Mutations in a minibinder against a Bradyrhizobium PNKP phosphatase domain protein

The target is a polynucleotide kinase (PNKP) phosphatase domain-containing protein from Bradyrhizobium.

Target sequence: MTDCYVFDIDGTIADCSHRIHHIEKKDWRSFFAACGDDAPIPHIIGLAQDLYRSGRCVVYVSGRSDECSAETEGWLDTHKLPVGPIYMRKAGDHRPDNLVKGELLAKVVADGYRPIMAFDDRNQVVKMWRENGIPCAQVADGDF

Starting binder sequence: MVTIEELAEALKTGDIEAVEAAVERYLRERGLPRIARMFKRQMKRHAGDEERLRRILRRYVHWNAR

Here is the predicted structure of the unmutated complex.
């Protein structure tokens, strides 16, 4: 098992506010399609960079649909996110974020990683991390 | 020790196995064994997906060249 630090993407390292109106209209397709244009959140990105530079593994666990996998990878590269594996929601999976990320956590563990801390913003997901015994820093108001 | 220039030259060959070995050695020689293990797991996770493997290799070479 290799220890890792887990970073959520939307609302944690990527500012998705420019596309939030799609969720308000329940247009998830448009929400995910605009993900390549998110502004970076520099202070959280800086933490991830410092962890990697110190020799720690960084892993990404996101509720984004894997339909936007290429855009997400490009975004991470453009904004200098550390190299690390990315775990994403399967296209067509419309379940709540906490259930999806709980299954993604199981895949992270099955791949030989041990999450020792997570960074996330959504209340339901923060609760999921903590219920699994993983300390979670809630990085923004995520009452949704 | 494997150098950044050697990683870049290996990447140009297109030989996935050769670049993988060079990247792993580079990381271990610089005291980054956890990153080297993660790198090898990513390569194994995407075995058979040549485009994905090449993208992973480019990410590691370019990140370490910065």
């Amino acid at each position: 098992m290799t220890d890792c630090y887990v970073f959520d993407i939307d609302g944690t390292i990527a500012d998705c506010s420019h596309r939030i109106h799609h969720i308000e209209k329940k247009d998830w397709r448009s929400f995910f399609a605009a993900c390549g244009d998110d502004a970076p959140i520099p202070h959280i990105i800086g933490l991830a960079q410092d962890l990697y530079r110190s020799g720690r593994c960084v892993v990404y666990v996101s509720g984004r649909s894997d339909e936007c996998s290429a855009e997400t990878e490009g975004w991470l590269d453009t904004h200098k996110l550390p190299v690390g594996p990315i775990y994403m929601r399967k296209a067509g999976d419309h379940r709540p974020d906490n259930l999806v990320k709980g299954e993604l956590l199981a895949k992270v563990v099955a791949d030989g990683y041990r999450p020792i801390m997570a960074f996330d913003d959504r209340n339901q997901v923060v609760k999921m991390w903590r219920e699994n015994g993983i300390p979670c820093a809630q990085v923004a108001d995520g009452d949704f | 020790m494997v150098t950044i220039e050697e990683l870049a030259e290996a990447l140009k060959t297109g030989d996935i196995e050769a670049v993988e070995a060079a990247v792993e050695r580079y990381l271990r020689e610089r005291g980054l064994p956890r990153i080297a293990r993660m790198f090898k797991r990513q390569m194994k996770r995407h075995a058979g997906d040549e485009e994905r493997l090449r993208r992973i290799l480019r990410r590691y070479v370019h990140w370490n060249a910065r």

Nothing here is measured: every structure and every effect on binding is a computed prediction.

1. The first candidate carries L32M, and the predicted outcome is a gain in binding over the starting design. Leu32, in a binder loop, only grazes target Gly55, whereas Met32 reaches target Arg53. Binder Ile35 also gains contact with target Arg56. The longer, flexible side chain probably spans a gap that leucine leaves open. This candidate becomes the reference, the best design so far, on which further mutations are made.

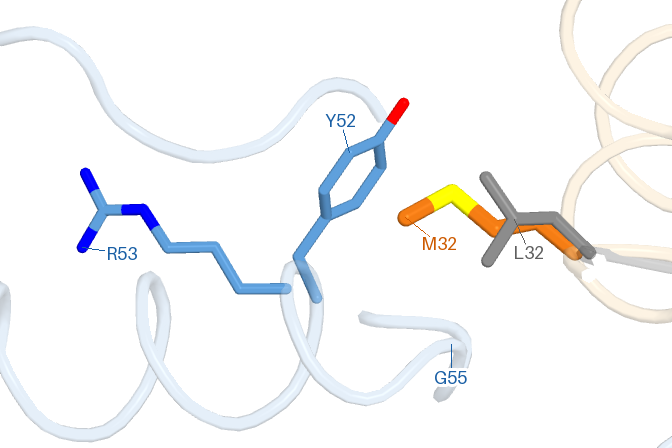
L32M near target Tyr52, Arg53 and Gly55, with the old side chain in gray, the new one in orange and target residues in blue. The close-ups each come from a single predicted structure, whose polar contacts are dashed; the text follows the consensus of the predictions, so the two can differ.

2. If I35M is made, binding is predicted to be severely compromised. From the binder's third helix, both side chains meet target Tyr52, Gly55 and Arg56. Binder Arg45 gains a hydrogen bond to the backbone of target Ile86, but Met32 loses target Arg53. These changes hardly account for so large a loss; the stiffer, branched isoleucine may seat this region better. Ile35 stays.

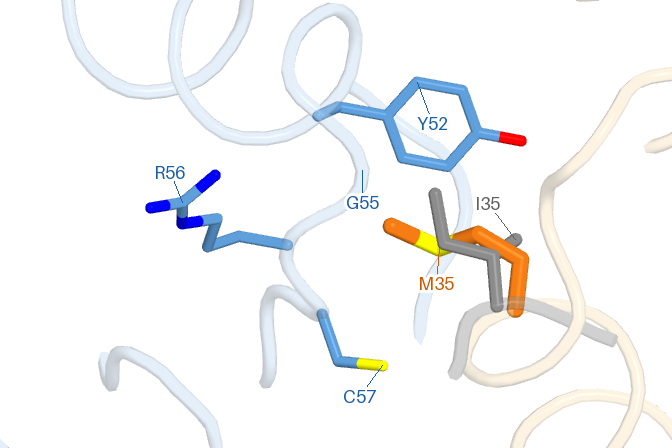
I35M beside target Tyr52, Gly55, Arg56 and Cys57.

3. Adding M38T should, by prediction, make binding little different. Binder Met38 lies against target Cys57, Gly84, Pro85 and Tyr113, and the shorter threonine keeps all but Gly84. Binder Arg34 and Arg37 pick up target Thr2, and Gln42 hydrogen-bonds to the target's Gly84 backbone. Those gains may offset the contacts lost between binder Met32, Ile35 and Arg45 and target Arg53, Arg56 and Asp111, respectively. The reference is unchanged.

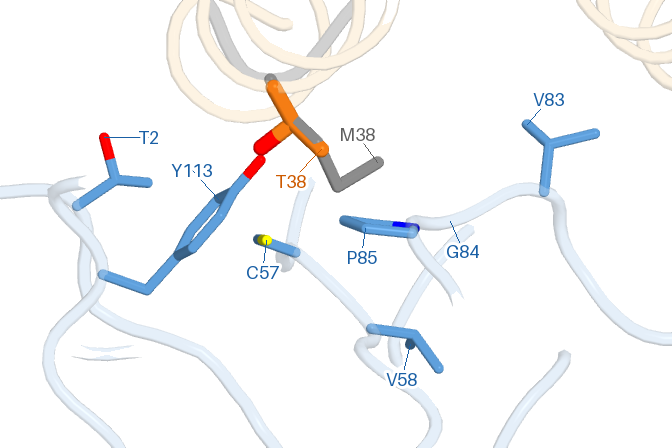
M38T with target residues including Cys57, Gly84, Pro85 and Tyr113.

4. After L27D/R41Q/Y60W, the binder is expected to hold the target far more loosely than the reference does. In the reference, binder Leu27 skims target Tyr52, Arg41 hydrogen-bonds to target Thr2 while resting on Gly112 and Tyr113, and Tyr60 meets target Val83. The candidate cannot be placed reliably on the target, so its contacts are unknown and no single mutation can be blamed. None is kept.

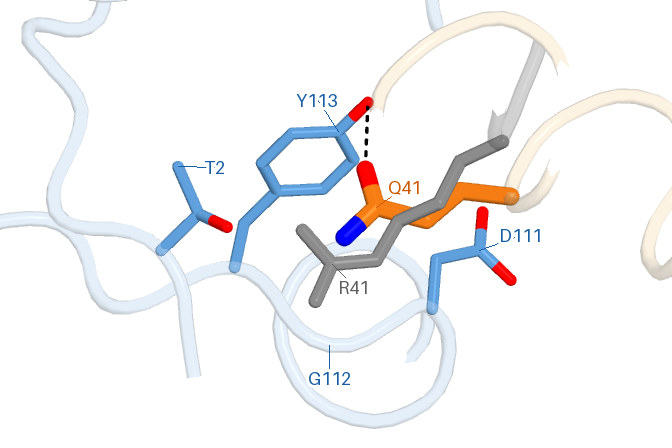
R41Q with target Thr2, Asp111, Gly112 and Tyr113.

5. For engagement of the target, the computed outcome of R59L is a loss. Arg59, in the binder's fourth helix, forms a salt bridge with target Asp77, hydrogen-bonds to the backbone of Leu81 and touches Val83. Leucine merely lies against Asp77, offering the carboxylate neither a countercharge nor a donor. This apparently outweighs a new hydrogen bond from binder Asn64 to target Tyr52, and Arg59 stays.

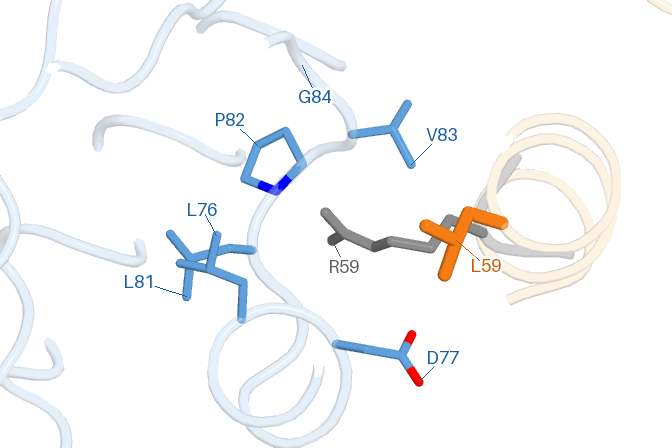
R59L with target residues including Asp77, Leu81 and Val83.

6. The R66N candidate brings no predicted gain or loss. Arg66, the binder's last residue, sits close to the like charge of target Arg53, while asparagine only brushes target Lys80. Removing a repulsion can help, but at a presumably mobile chain end this one may cost little. The mutation is not carried forward.

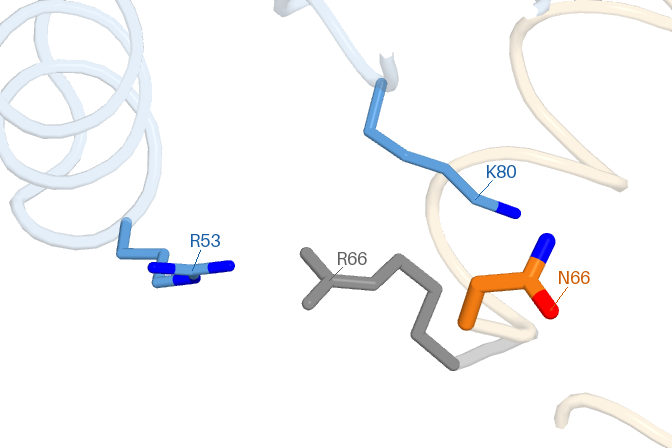
R66N near target Arg53 and Lys80.

7. The predicted outcome of M38L is a large loss of binding. Leucine keeps the third helix in contact with target Cys57, Pro85 and Tyr113 but misses Gly84, and binder Arg41 loses its hydrogen bond to target Thr2. Threonine at this position also misses Gly84 without penalty, so that contact alone is no explanation. Leucine, which branches farther from the backbone, may have the less suitable shape. Met38 stays.

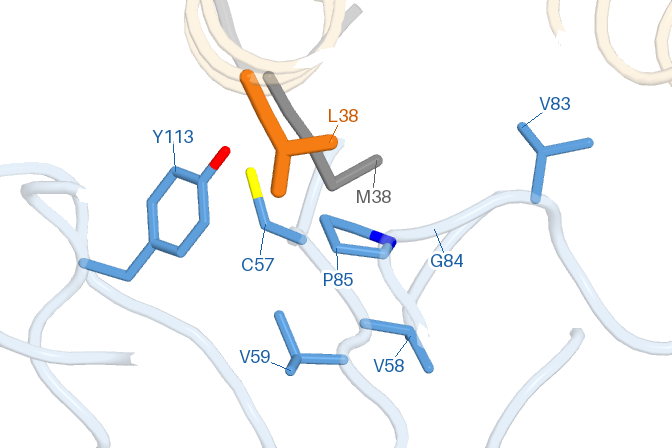
M38L among target residues including Cys57, Gly84, Pro85 and Tyr113.

8. If R45K is made, binding is expected to improve. Arg45, in the binder's third helix, leans on target Tyr87 and forms a salt bridge with Asp111. Lysine gives up Tyr87 but keeps the bridge and settles directly against Asp111, suggesting that the slimmer cation fits this acid better. Binder Arg41 again loses its bond to target Thr2, which therefore seems dispensable. This candidate becomes the reference.

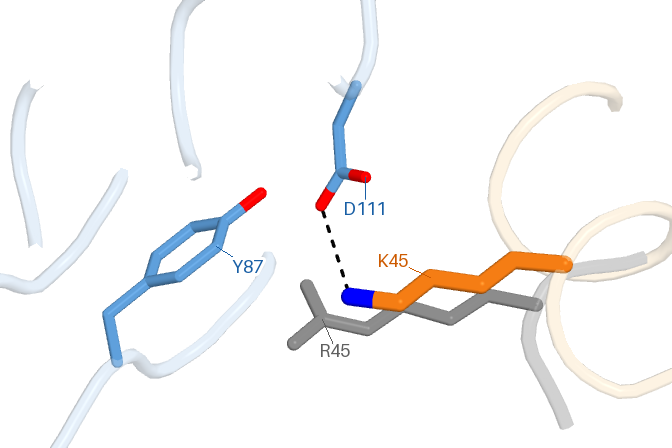
R45K beside target Tyr87 and Asp111.

9. Adding W63Y is predicted to make binding tighter. Trp63, in the binder's fourth helix, contacts target Tyr52, Leu81, Pro82 and Val83 and hydrogen-bonds to the backbone at Lys80 and Leu81. Tyrosine keeps that packing and extends it to Lys80. The hydrogen bonds disappear, as does the salt bridge from binder Arg52 to target Glu73, so the gain plausibly reflects a better fit of the smaller ring. W63Y joins the reference.

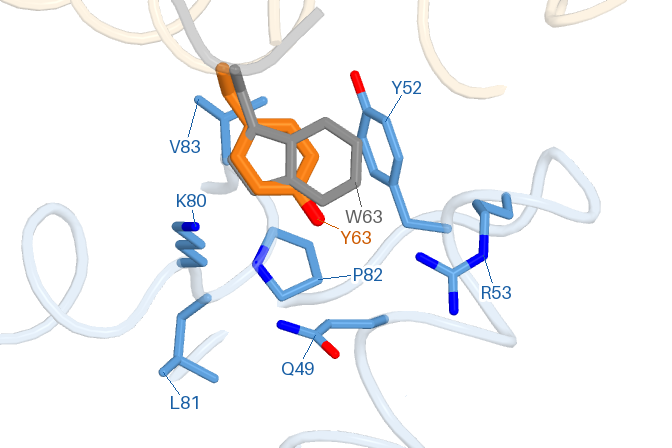
W63Y with target residues including Tyr52, Lys80, Leu81, Pro82 and Val83.

10. After R34N/R41L/R66Q, the modelled binder holds the target more tightly than the reference does. In the third helix, Asn34 removes a positive charge near target Arg56, and Leu41 covers target Gly112 and Tyr113 as arginine does. In the current reference, binder Arg66 forms a salt bridge with target Asp77 but also lies against the positive Lys80; glutamine gives up Asp77 and hydrogen-bonds to Lys80. Less charge repulsion is a reasonable explanation, although the contributions cannot be separated. All three mutations enter the reference.

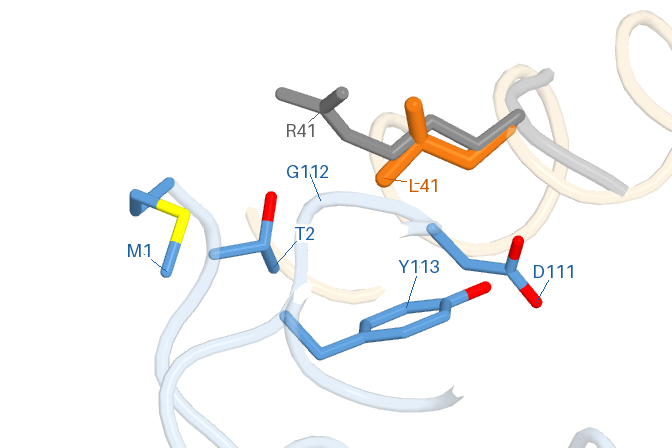
R41L with target residues including Thr2, Gly112 and Tyr113.

11. For engagement of the target, L27F yields no real predicted change. From the binder's second helix, phenylalanine reaches target Tyr52 as marginally as leucine does. Binder Tyr63 gains a hydrogen bond to the target's Lys80 backbone and Asn64 meets target Tyr52, while Met32 and Ile35 lose target Arg53 and Arg56. These shifts seem to cancel, and Leu27 stays.

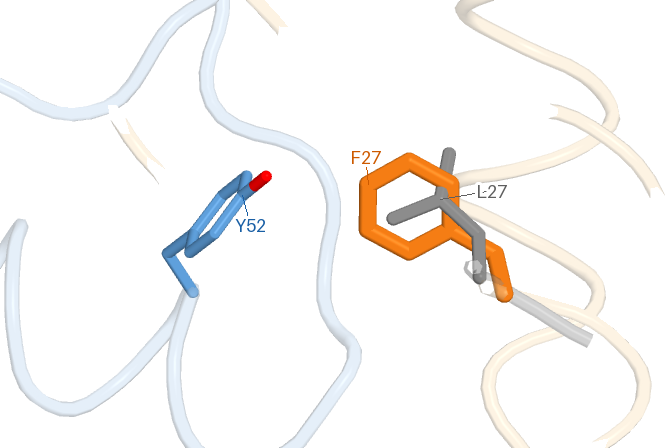
L27F near target Tyr52.

12. The Q42I/R59F/Y60L candidate is one to drop, with far worse predicted binding. Binder Ile42 touches target Pro85 just as glutamine does. Phe59 lies against target Asp77 and Val83, but lacks arginine's salt bridge to Asp77 and its contact with Glu73. Leu60 scarcely reaches target Val83, on which Tyr60 rests. A new hydrogen bond from binder Tyr63 to the target's Lys80 backbone does not compensate. Given R59L, the missing salt bridge probably contributes, though its share is unknown.

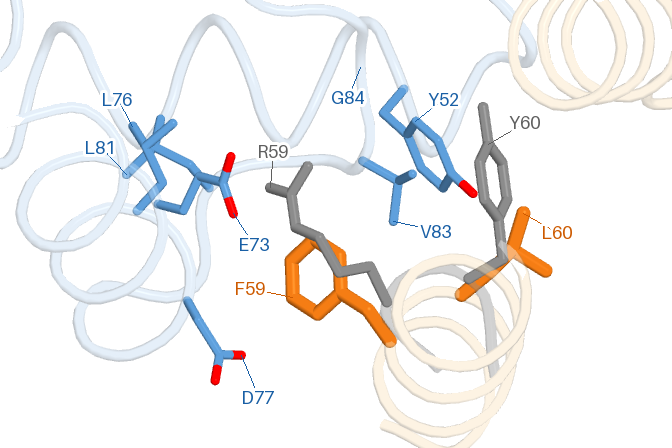
R59F/Y60L with target residues including Glu73, Asp77 and Val83.

13. The computed outcome of I35T/M38L/Y60L is a large loss of binding. Binder Thr35 retains target Tyr52 but not Gly55 or Arg56. Leu38 again misses target Gly84, though its backbone hydrogen-bonds to Tyr113, and Leu60 this time keeps target Val83. Binder Met32 shifts from target Arg53 and Gly55 to Tyr52, while Phe39 and Arg59 add packing against target Val83 and Asp77. M38L alone produces a large predicted loss, so the other two mutations cannot be judged here. The reference stands.

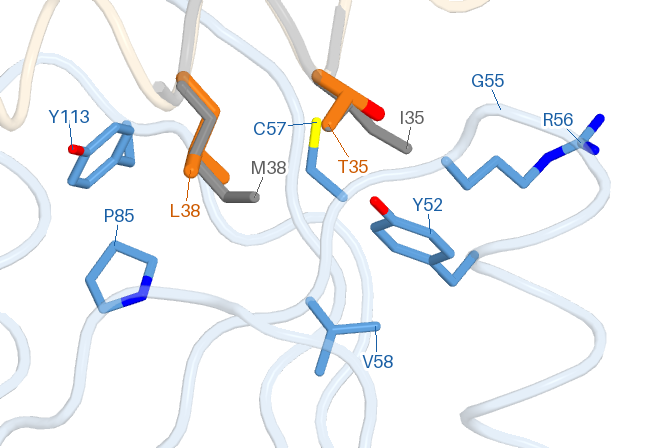
I35T/M38L with target residues including Tyr52, Gly55, Cys57, Pro85 and Tyr113.

14. If R28I is made, binding is expected to be essentially untouched. Neither side chain at this position in the binder's second helix has a lasting contact with the target, which probably explains the indifference. Binder Met32 gains contact with target Tyr52 to no evident benefit, and Arg28 stays.

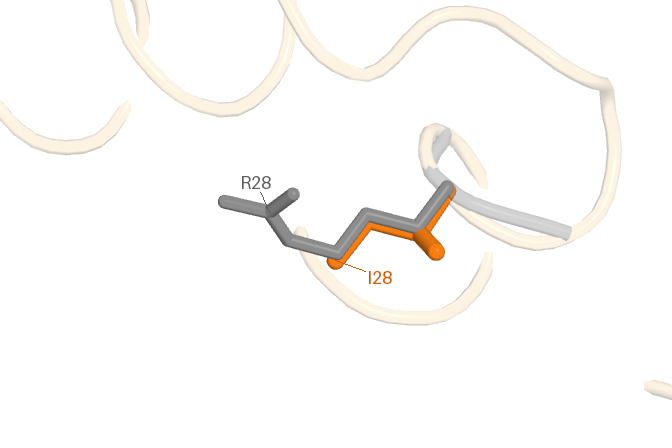
R28I, with no target residue close enough to be drawn.

15. Adding Y63E is predicted to make binding weaker. The ring of binder Tyr63 spans target Tyr52 and the loop from Lys80 to Val83. Glutamate keeps only Tyr52 and Val83, adding a hydrogen bond to the Val83 backbone. Binder Arg37 also gains target Thr2, and Arg59 bonds to the target's Leu81 backbone. These additions seem a poor exchange for broad aromatic packing, and Tyr63 stays.

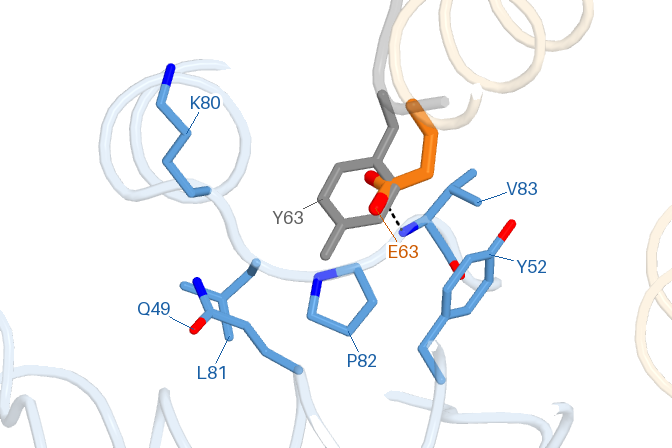
Y63E with target Gln49, Tyr52 and Lys80 through Val83.

16. After N34D/Q42E/Q66N, the modelled binder holds the target about as tightly as the reference does. Asp34, like asparagine, only skirts target Thr2, Gly55 and Cys57, and Glu42 preserves the contact with target Pro85. The shorter Asn66 loses the hydrogen bond to target Lys80, while binder Met32 and Leu41 lose target Gly55 and Gly112. The mutated positions appear tolerant of such polar exchanges, unless opposing effects cancel. None of the mutations is kept.

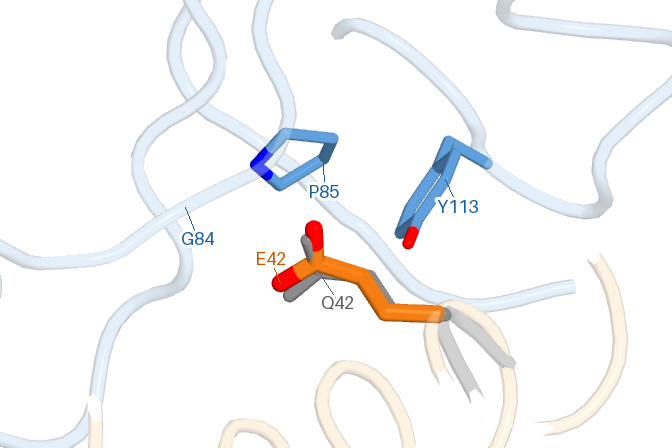
Q42E beside target Gly84, Pro85 and Tyr113.

17. For engagement of the target, the predicted outcome of H62D is no real change. Although position 62 adjoins Tyr63 in the binder's fourth helix, neither histidine nor aspartate makes a persistent target contact. Successive helical residues point about 100 degrees apart, so one can miss the surface its neighbour engages. His62 stays.

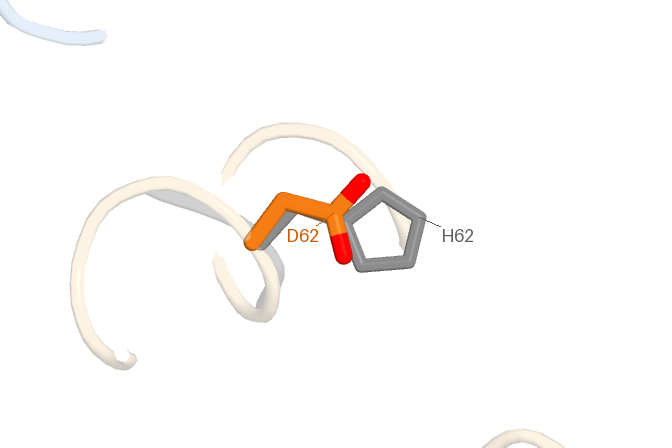
H62D, with no target residue near enough to be shown.

The best design overall is candidate 10, which carries L32M/R34N/R41L/R45K/W63Y/R66Q. It is predicted to bind far better than the starting design, and its interface is modelled with confidence.

Final binder sequence: MVTIEELAEALKTGDIEAVEAAVERYLRERGMPNIARMFKLQMKKHAGDEERLRRILRRYVHYNAQ

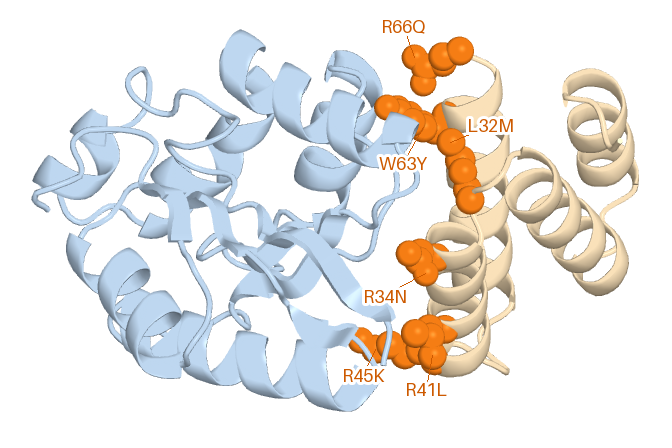
The whole final complex, with the target in pale blue, the binder in pale orange and side chains that differ from the start as orange spheres.

The predictions favor a binder that lays well-fitted side chains from two helices across the target's loops, with positive charges facing its acids. On the binder's third helix, they favor isoleucine at 35, against target Tyr52, Gly55 and Arg56, and methionine at 38, against target Cys57, Gly84, Pro85 and Tyr113, although threonine is tolerated there. Lysine at 45 is preferred to arginine opposite target Asp111, and methionine at 32 extends the interface from the preceding loop to target Arg53.

On the fourth helix, they favor arginine at 59 for target Asp77 and an aromatic ring at 63, tyrosine ahead of tryptophan, for target Tyr52 and Lys80 through Val83. Binder Arg55 pairs with target Glu73 and Tyr60 rests on target Val83, though neither is tested alone. Neutral residues at binder positions 34, 41 and 66 are favored as a group over arginines, possibly because target Arg56 and Lys80 lie nearby.

The changes to avoid, by these predictions, are a hydrophobic residue at binder position 59, an acid in place of the ring at 63, methionine at 35 and leucine at 38. The last two look conservative, yet each causes a large predicted loss, which suggests that this surface selects for side-chain shape as well as hydrophobicity.